# An antibody against the acidic helices of a bacterial antitoxin

One glutamate on this target is ringed by antibody side chains: arginines from both chains, a histidine and a leucine. It belongs to a helical, strongly acidic surface on a ribbon-helix-helix domain protein from Eubacteriales, the antitoxin component of a toxin-antitoxin system. Our binder is an antibody Fv. Every structure and binding outcome here is a computed prediction, with no laboratory measurement behind it.

Target sequence: MVKDAYDMFFKNISMQFHDDSLVNALVEDAEELAKYGEKRVALENFLENVLANEVTISKEAVTLAEKAFSDAPNDYDIEIINELKKTDVT

Starting antibody: VH: EVQLVESGAEVVKPGASVKMSCKASGYTFTHFPMHWIKQTPGQGLEWIGAISPKSGYTSYTQKFKVKATLTSDKSSSTAYMQLSSLTSEDSAVYFCARYDKITRYGLAYWGQGTSVTVSS VL: DIVMTQSPASLTVSLGQRATISCRASKSYRKPLRRHLHWYQQRPGQPPKLLIYLISNLASGVPARFNGSGSGTDFTLNIHPVEEEDAATYYCQHNNIYLGTFGSGTKLEIK

The two are predicted to dock like this:
Amino acid sequence: MVKDAYDMFFKNISMQFHDDSLVNALVEDAEELAKYGEKRVALENFLENVLANEVTISKEAVTLAEKAFSDAPNDYDIEIINELKKTDVT
Amino acid sequence: EVQLVESGAEVVKPGASVKMSCKASGYTFTHFPMHWIKQTPGQGLEWIGAISPKSGYTSYTQKFKVKATLTSDKSSSTAYMQLSSLTSEDSAVYFCARYDKITRYGLAYWGQGTSVTVSS
Amino acid sequence: DIVMTQSPASLTVSLGQRATISCRASKSYRKPLRRHLHWYQQRPGQPPKLLIYLISNLASGVPARFNGSGSGTDFTLNIHPVEEEDAATYYCQHNNIYLGTFGSGTKLEIK
């Protein structure tokens, strides 16, 4: 996992959503998973819940998430990114 | 091993409140949200809501937003659910449950259930 | 809100035969979320037990005669061959961290 992009992603999220109780809870949930070395799962879970709760994240955030996955791409993470890009377009 | 131990059965009068507990052990309490589920006798399962023990964030199904209040205590690794303004429709078994990272939100661990009987 | 509907509500199956239980979502989840479909078995007087997670993966200790499948809005639990201990109520569920929905349930009886 590309660590700089991962860190920049969550910094971007925290700046955009600093007053959003749901997003802050999702960020804290991701931080607990990351604490145990599960950063890829943490990012996947966060983005799954962004989609589930119809949270609109910035195009920059989507680009950072895509970069964070780019060192070991898989079909599931590509599908998440593609669904996030659809939300930005509409 | 992961264990969820719920508080004992409650017999309560209409209009009262009840607060039940779910004590967690065998894992770090803040790592996973706690889910609560209602089962009416002979009926199906209804998802009530979940609480993050880390942040205190709560989410509820619309039906339960007024009825249920979820809280937790990190120091005792215990989740709580309070039900208010009880009616006979609240007579049910209430479960706490937790998912596992392997099951990706599949509820792998369940408490034994707390029976609530609302009786005049 | 998405409603999970199971069919049939109850069925009776002869020992050794196949039981087929359907679960349908009232509309599609977003594509990555569709796999968050789980099945539970609940025997009388017991809490529910996770049976199948992520559509088709058997939970720990679940025998191979249980099989989950499906995609989109339509999911199926198959039990073959049915054994006496399979008499229980079965629930599907779509779940996330802060959003969950159970199916209506299917009672299986063995004759």

Heavy-chain residues carry the prefix H:, light-chain residues carry L:, and target residues have none. Numbering is sequential along each chain, with no antibody numbering scheme.

That glutamate is E48. In the starting model, CDR-L1 reaches from it to Y76 and E83, while CDR-H3 meets E44, N45, E48 and N49. CDR-H1, CDR-H2 and part of CDR-L3 cover the stretch from S21 to Y36. Each design mutates the best design so far and is compared with it.

## The glutamates under CDR-H3 and CDR-L1

H:R104H + L:R35Y is expected to weaken binding sharply. H:R104 forms salt bridges with E44 and E48 and a hydrogen bond to N45, while L:R35 pairs with E48 and rests against Y76. The new histidine only grazes V41 and N45, and the tyrosine finds no lasting contact. Stripping both positive charges from this acidic patch probably explains the loss, though we cannot divide the blame between them.

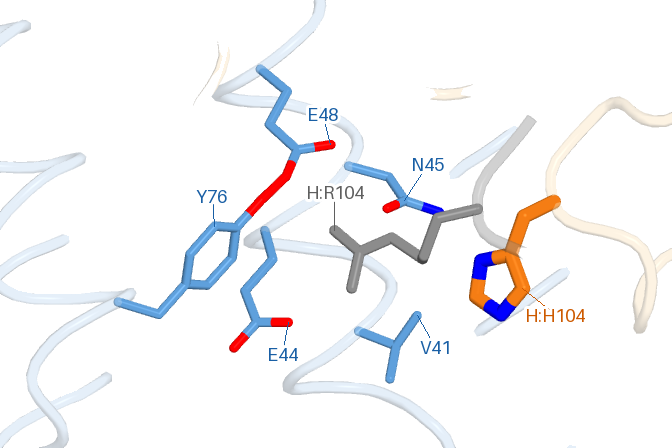
H:R104H near target E44, N45 and E48, with the old side chain in gray, the new one in orange and target residues in blue. Only one of the repeated predictions is pictured each time, with dashes for its possible hydrogen bonds; some don't hold up in repeat predictions, and the text doesn't count them.

L:R30I may make the antibody a weaker binder than the starting design. This CDR-L1 arginine holds E83 through a salt bridge and a hydrogen bond to its backbone. Isoleucine can do neither and settles against L51, apparently too little compensation.

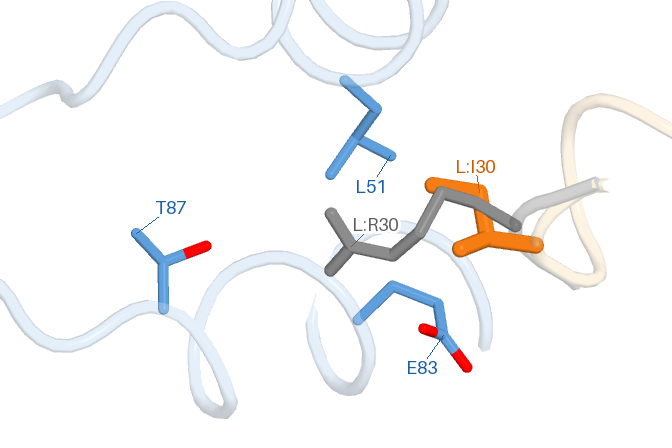
L:R30I with target L51, E83 and T87.

Between L:R30P and the starting design, the predicted advantage goes to the starting design. Proline only brushes E83, and across the interface H:K54 loses its salt bridge to E32. As with isoleucine, giving up the polar grip on E83 seems costly in this setting.

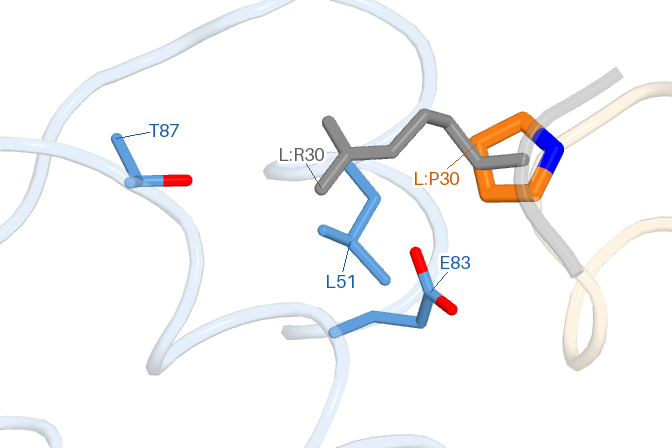
L:R30P with target L51, E83 and T87.

L:P32Y + L:L33H is expected to reduce affinity. L:P32 nestles among L51, Y76, E79, I80 and E83, with a backbone hydrogen bond to Y76, and its tyrosine replacement keeps only L51. Next door, L:L33 touches E48, L51 and A52, but histidine keeps only A52. L:R34 gains a salt bridge to E79, yet the lost fit of the loop seems to matter more.

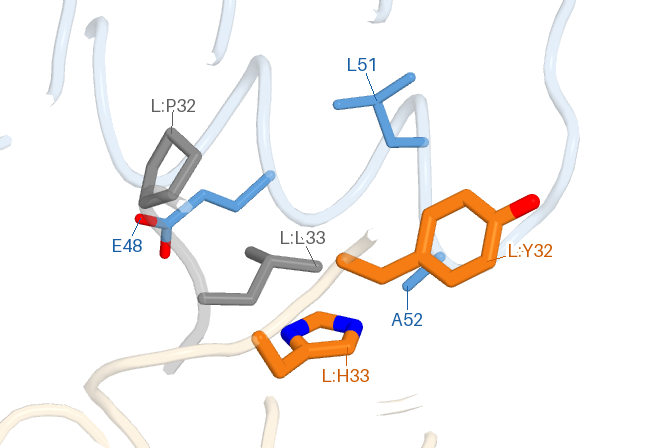
L:P32Y + L:L33H near target E48, L51 and A52, with the old binder laid onto the new pose.

L:P32R alone may also leave the antibody less potent at binding. Arginine lies against E48 and Y76 without forming a salt bridge, and gives up the proline's other contacts, including the backbone hydrogen bond. Even among glutamates, this spot appears to suit a compact ring better than a long, charged side chain. We still have the starting design in hand.

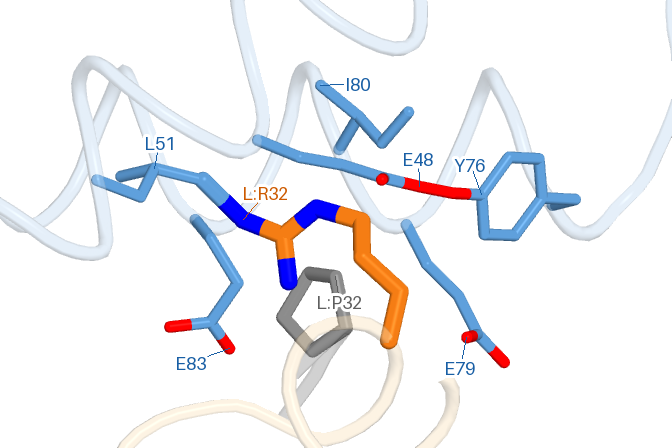
L:P32R among target E48, L51, Y76, E79, I80 and E83.

## CDR-H3 and its neighboring loops

For H:K101H against the starting design, the prediction favors the variant. The CDR-H3 lysine makes only a glancing contact with E38, and the histidine an equally faint one with target L33. These contacts do not explain the gain. The mutation carries forward.

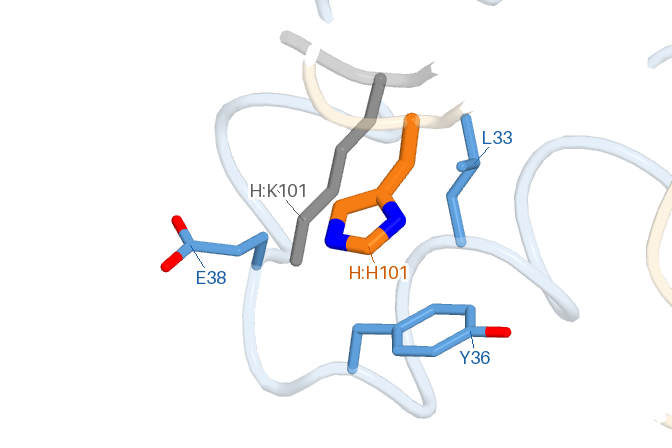
H:K101H near target L33, Y36 and E38.

H:H31S + L:Y98F is expected to improve binding. In CDR-H1, serine trades the histidine's hydrogen bond to Y36 for one to E32. In CDR-L3, phenylalanine loses the tyrosine's hydrogen bond to D29 but adds L22 to its contacts with A25 and L26, a nonpolar patch well suited to a plain aromatic ring.

D29 picks up a hydrogen bond from H:Y99, H:R104 reaches target L33, and H:K54 loses its salt bridge to E32. Either mutation could be driving the gain, and both join the best design so far.

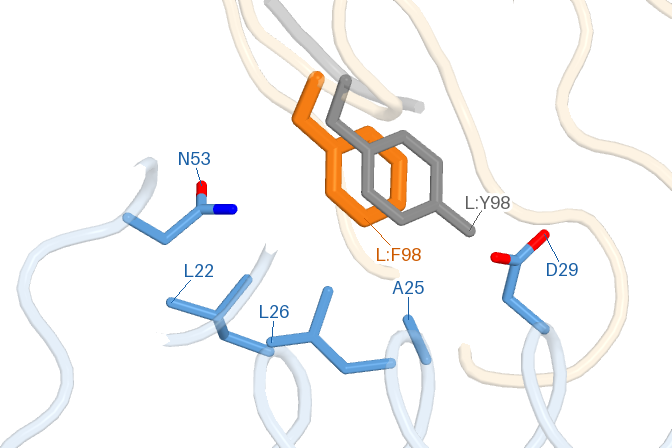
L:Y98F with target L22, A25, L26 and D29.

L:N95Q may leave the antibody about as potent a binder as the best design so far. Neither amide side chain keeps in touch with the target, so lengthening this CDR-L3 residue plausibly changes little. The asparagine stays.

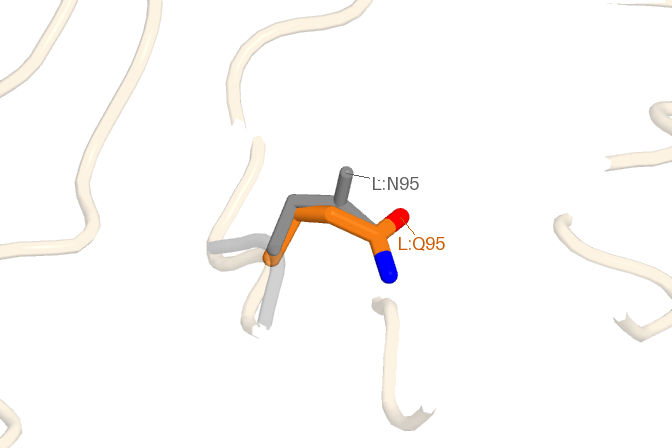
L:N95Q, with no target residue close enough to be drawn.

Set H:Y57T + H:Y105F against the best design so far, and the existing design wins by a wide predicted margin. H:Y57 in CDR-H2 covers S21 and L22, whereas the smaller threonine merely skims S21 and A25. H:Y105 in CDR-H3 hydrogen-bonds to D29 and N49, while phenylalanine, lacking the hydroxyl, just leans on N45. H:R104 also leaves target L33 for E44 and E48. Lost packing and lost hydrogen bonds could both contribute.

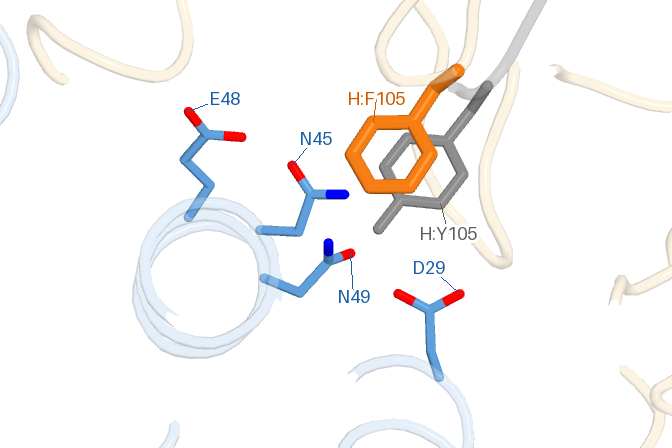
H:Y105F with target D29, N45, E48 and N49.

## From the light-chain loops across to CDR-H2

L:R30P + L:N96M is expected to strengthen binding. Proline again gives up the polar bonds to E83, though it now sits against that residue. In CDR-L3, the asparagine touches A52, while the longer, flexible methionine lies along E48 and N49. L:R35 gains a salt bridge to E44, and the L:I97 backbone gains a hydrogen bond to N49.

Since L:R30P alone fared worse earlier, it is tempting to credit methionine. But the background has changed, and L:N96M is never tested alone. Both mutations carry forward.

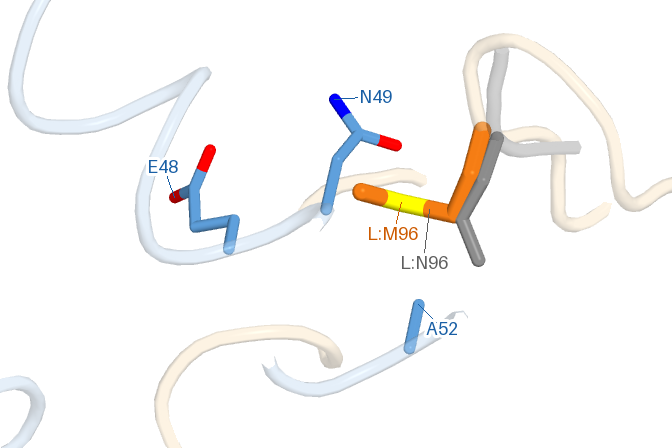
L:N96M with target E48, N49 and A52.

H:S55N + L:R35Y may leave binding strength about where it is. The CDR-H2 serine's contact with A25 gives way to a hydrogen bond from asparagine to the S21 backbone. Tyrosine stays against Y76 but loses the arginine's hydrogen bond to it and the salt bridges to E44 and E48. Either the asparagine compensates or L:R35 matters less than its contacts suggest. Neither mutation is kept.

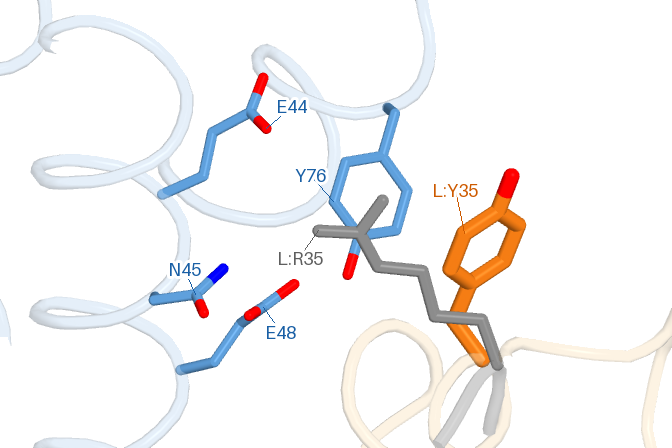
L:R35Y with target E44, N45, E48 and Y76.

With L:P30H + L:M96Y, the predicted edge belongs to the best design so far. Histidine turns the proline's simple contact with E83 into a hydrogen bond, but tyrosine abandons the methionine's place along E48 and N49 for A52. The bulky ring may fit poorly there, although the histidine could equally be responsible.

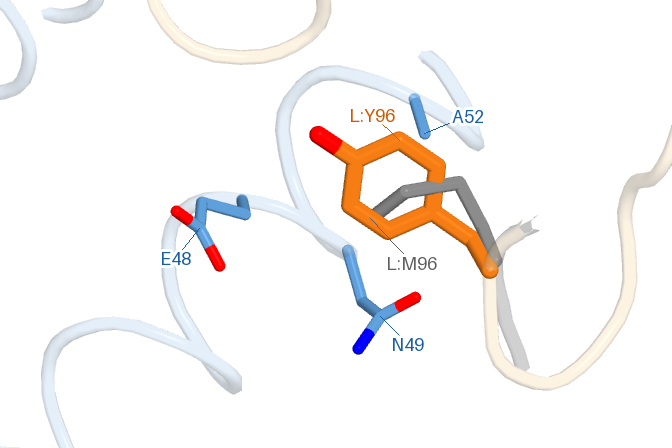
L:M96Y with target E48, N49 and A52.

H:K54N is expected to leave binding essentially as is. By now this CDR-H2 lysine just rests against E28, with no salt bridge. Asparagine preserves that contact and adds a hydrogen bond, which suggests the positive charge is dispensable here. With no clear gain, lysine stays.

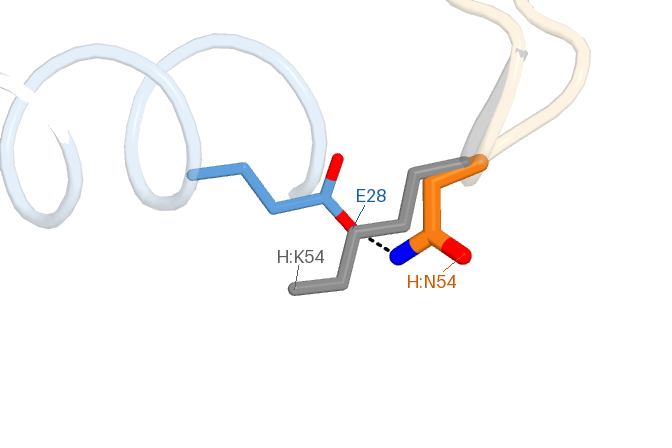
H:K54N beside target E28.

H:F32Y + L:M96T may yield a binder about as potent as the best design so far. In CDR-H1, tyrosine firms up the phenylalanine's faint contact with E32. The short threonine loses the methionine's packing along E48 and N49 and only grazes N49 and A52. A gain and a loss may cancel, or both may be minor. Neither mutation carries forward.

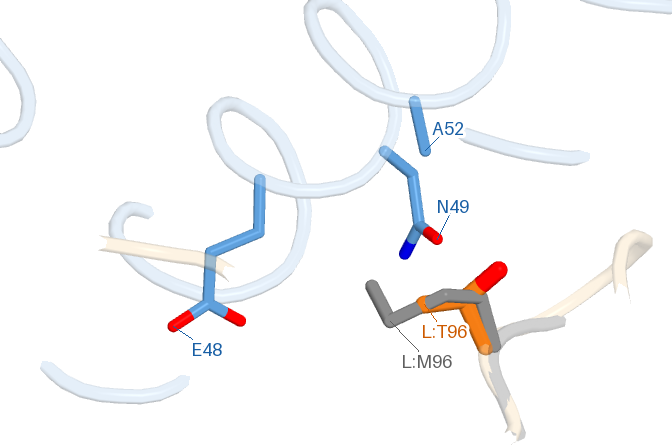
L:M96T with target E48, N49 and A52.

## Beside E48 and Y36

Comparing L:H36E with the best design so far, the prediction sides with the existing design. This CDR-L1 histidine lies against E48 and hydrogen-bonds to it. Glutamate instead puts one negative charge beside another, so repulsion is the likely cause. H:R104 also shifts toward E48, letting go of D29 and target L33.

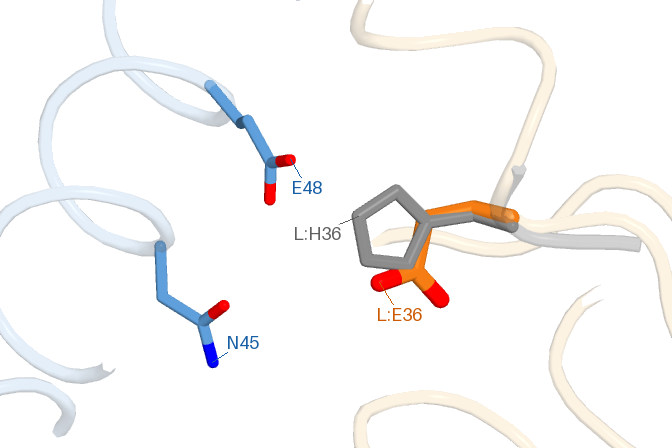
L:H36E near target N45 and E48.

H:H101K, which restores the original lysine, is expected to weaken binding. Histidine now sits against Y36, while lysine touches both Y36 and target L33, so more contact is no guarantee of improvement. H:R104 again leaves D29 and target L33, this time for E44 and E48. Histidine may help by shaping CDR-H3, though that remains an inference. It stays.

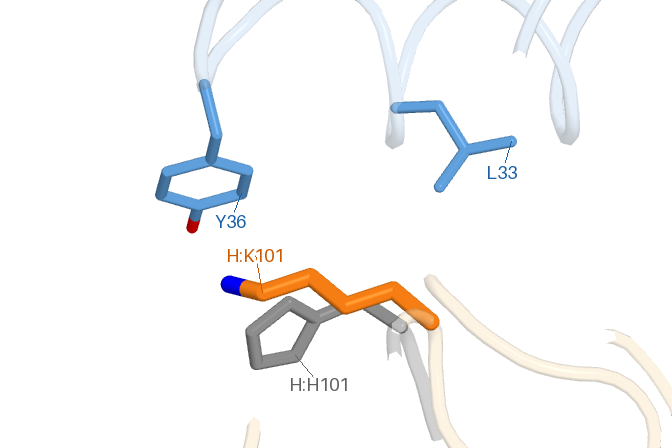
H:H101K beside target L33 and Y36.

## The assembled interface

The best design overall carries H:H31S + H:K101H + L:R30P + L:N96M + L:Y98F. It is predicted to bind far better than the starting antibody, and its interface is modelled with confidence.

Final antibody: VH: EVQLVESGAEVVKPGASVKMSCKASGYTFTSFPMHWIKQTPGQGLEWIGAISPKSGYTSYTQKFKVKATLTSDKSSSTAYMQLSSLTSEDSAVYFCARYDHITRYGLAYWGQGTSVTVSS VL: DIVMTQSPASLTVSLGQRATISCRASKSYPKPLRRHLHWYQQRPGQPPKLLIYLISNLASGVPARFNGSGSGTDFTLNIHPVEEEDAATYYCQHNMIFLGTFGSGTKLEIK

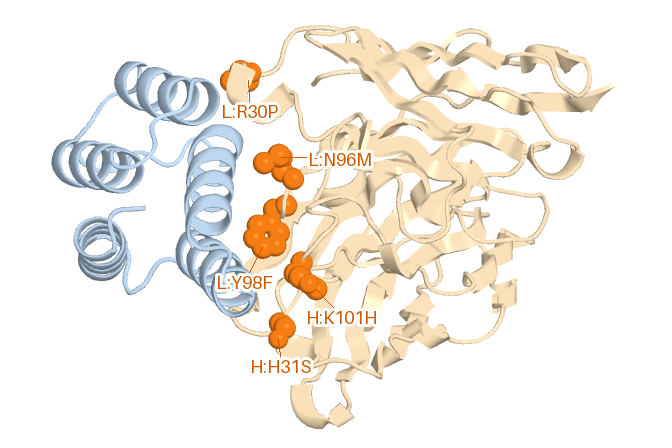
The final complex, with the target in pale blue, the binder in pale orange and the side chains that differ from the start as orange spheres.

## What this target wants from a binder

The predictions favor positive charges and hydrogen-bond donors facing the acidic center. L:H36 serves E48, while H:R104 and H:Y105 meet D29, N45 and N49, although those two are only changed in paired mutations. L:R35 bridges E44 and E48 but can give way to tyrosine alongside H:S55N. Histidine is preferred to lysine at H:101, in both directions of the swap.

Around that center, the models favor close fit: compact L:P32 against Y76 and I80, nonpolar L:L33 by A52, and aromatic H:Y57 and L:F98 over the stretch from S21 to L26. Serine at H:31 and methionine at L:96 each arrive in a successful pair, without separate proof. L:30 depends on context, with arginine preferred at first and proline accepted alongside L:M96. H:54 and L:95 tolerate the amide substitutions tried.

The predictions argue against an acidic side chain next to E48, a large residue at L:32, removing H:R104 and L:R35 together, or shrinking H:Y57 while taking the hydroxyl from H:Y105.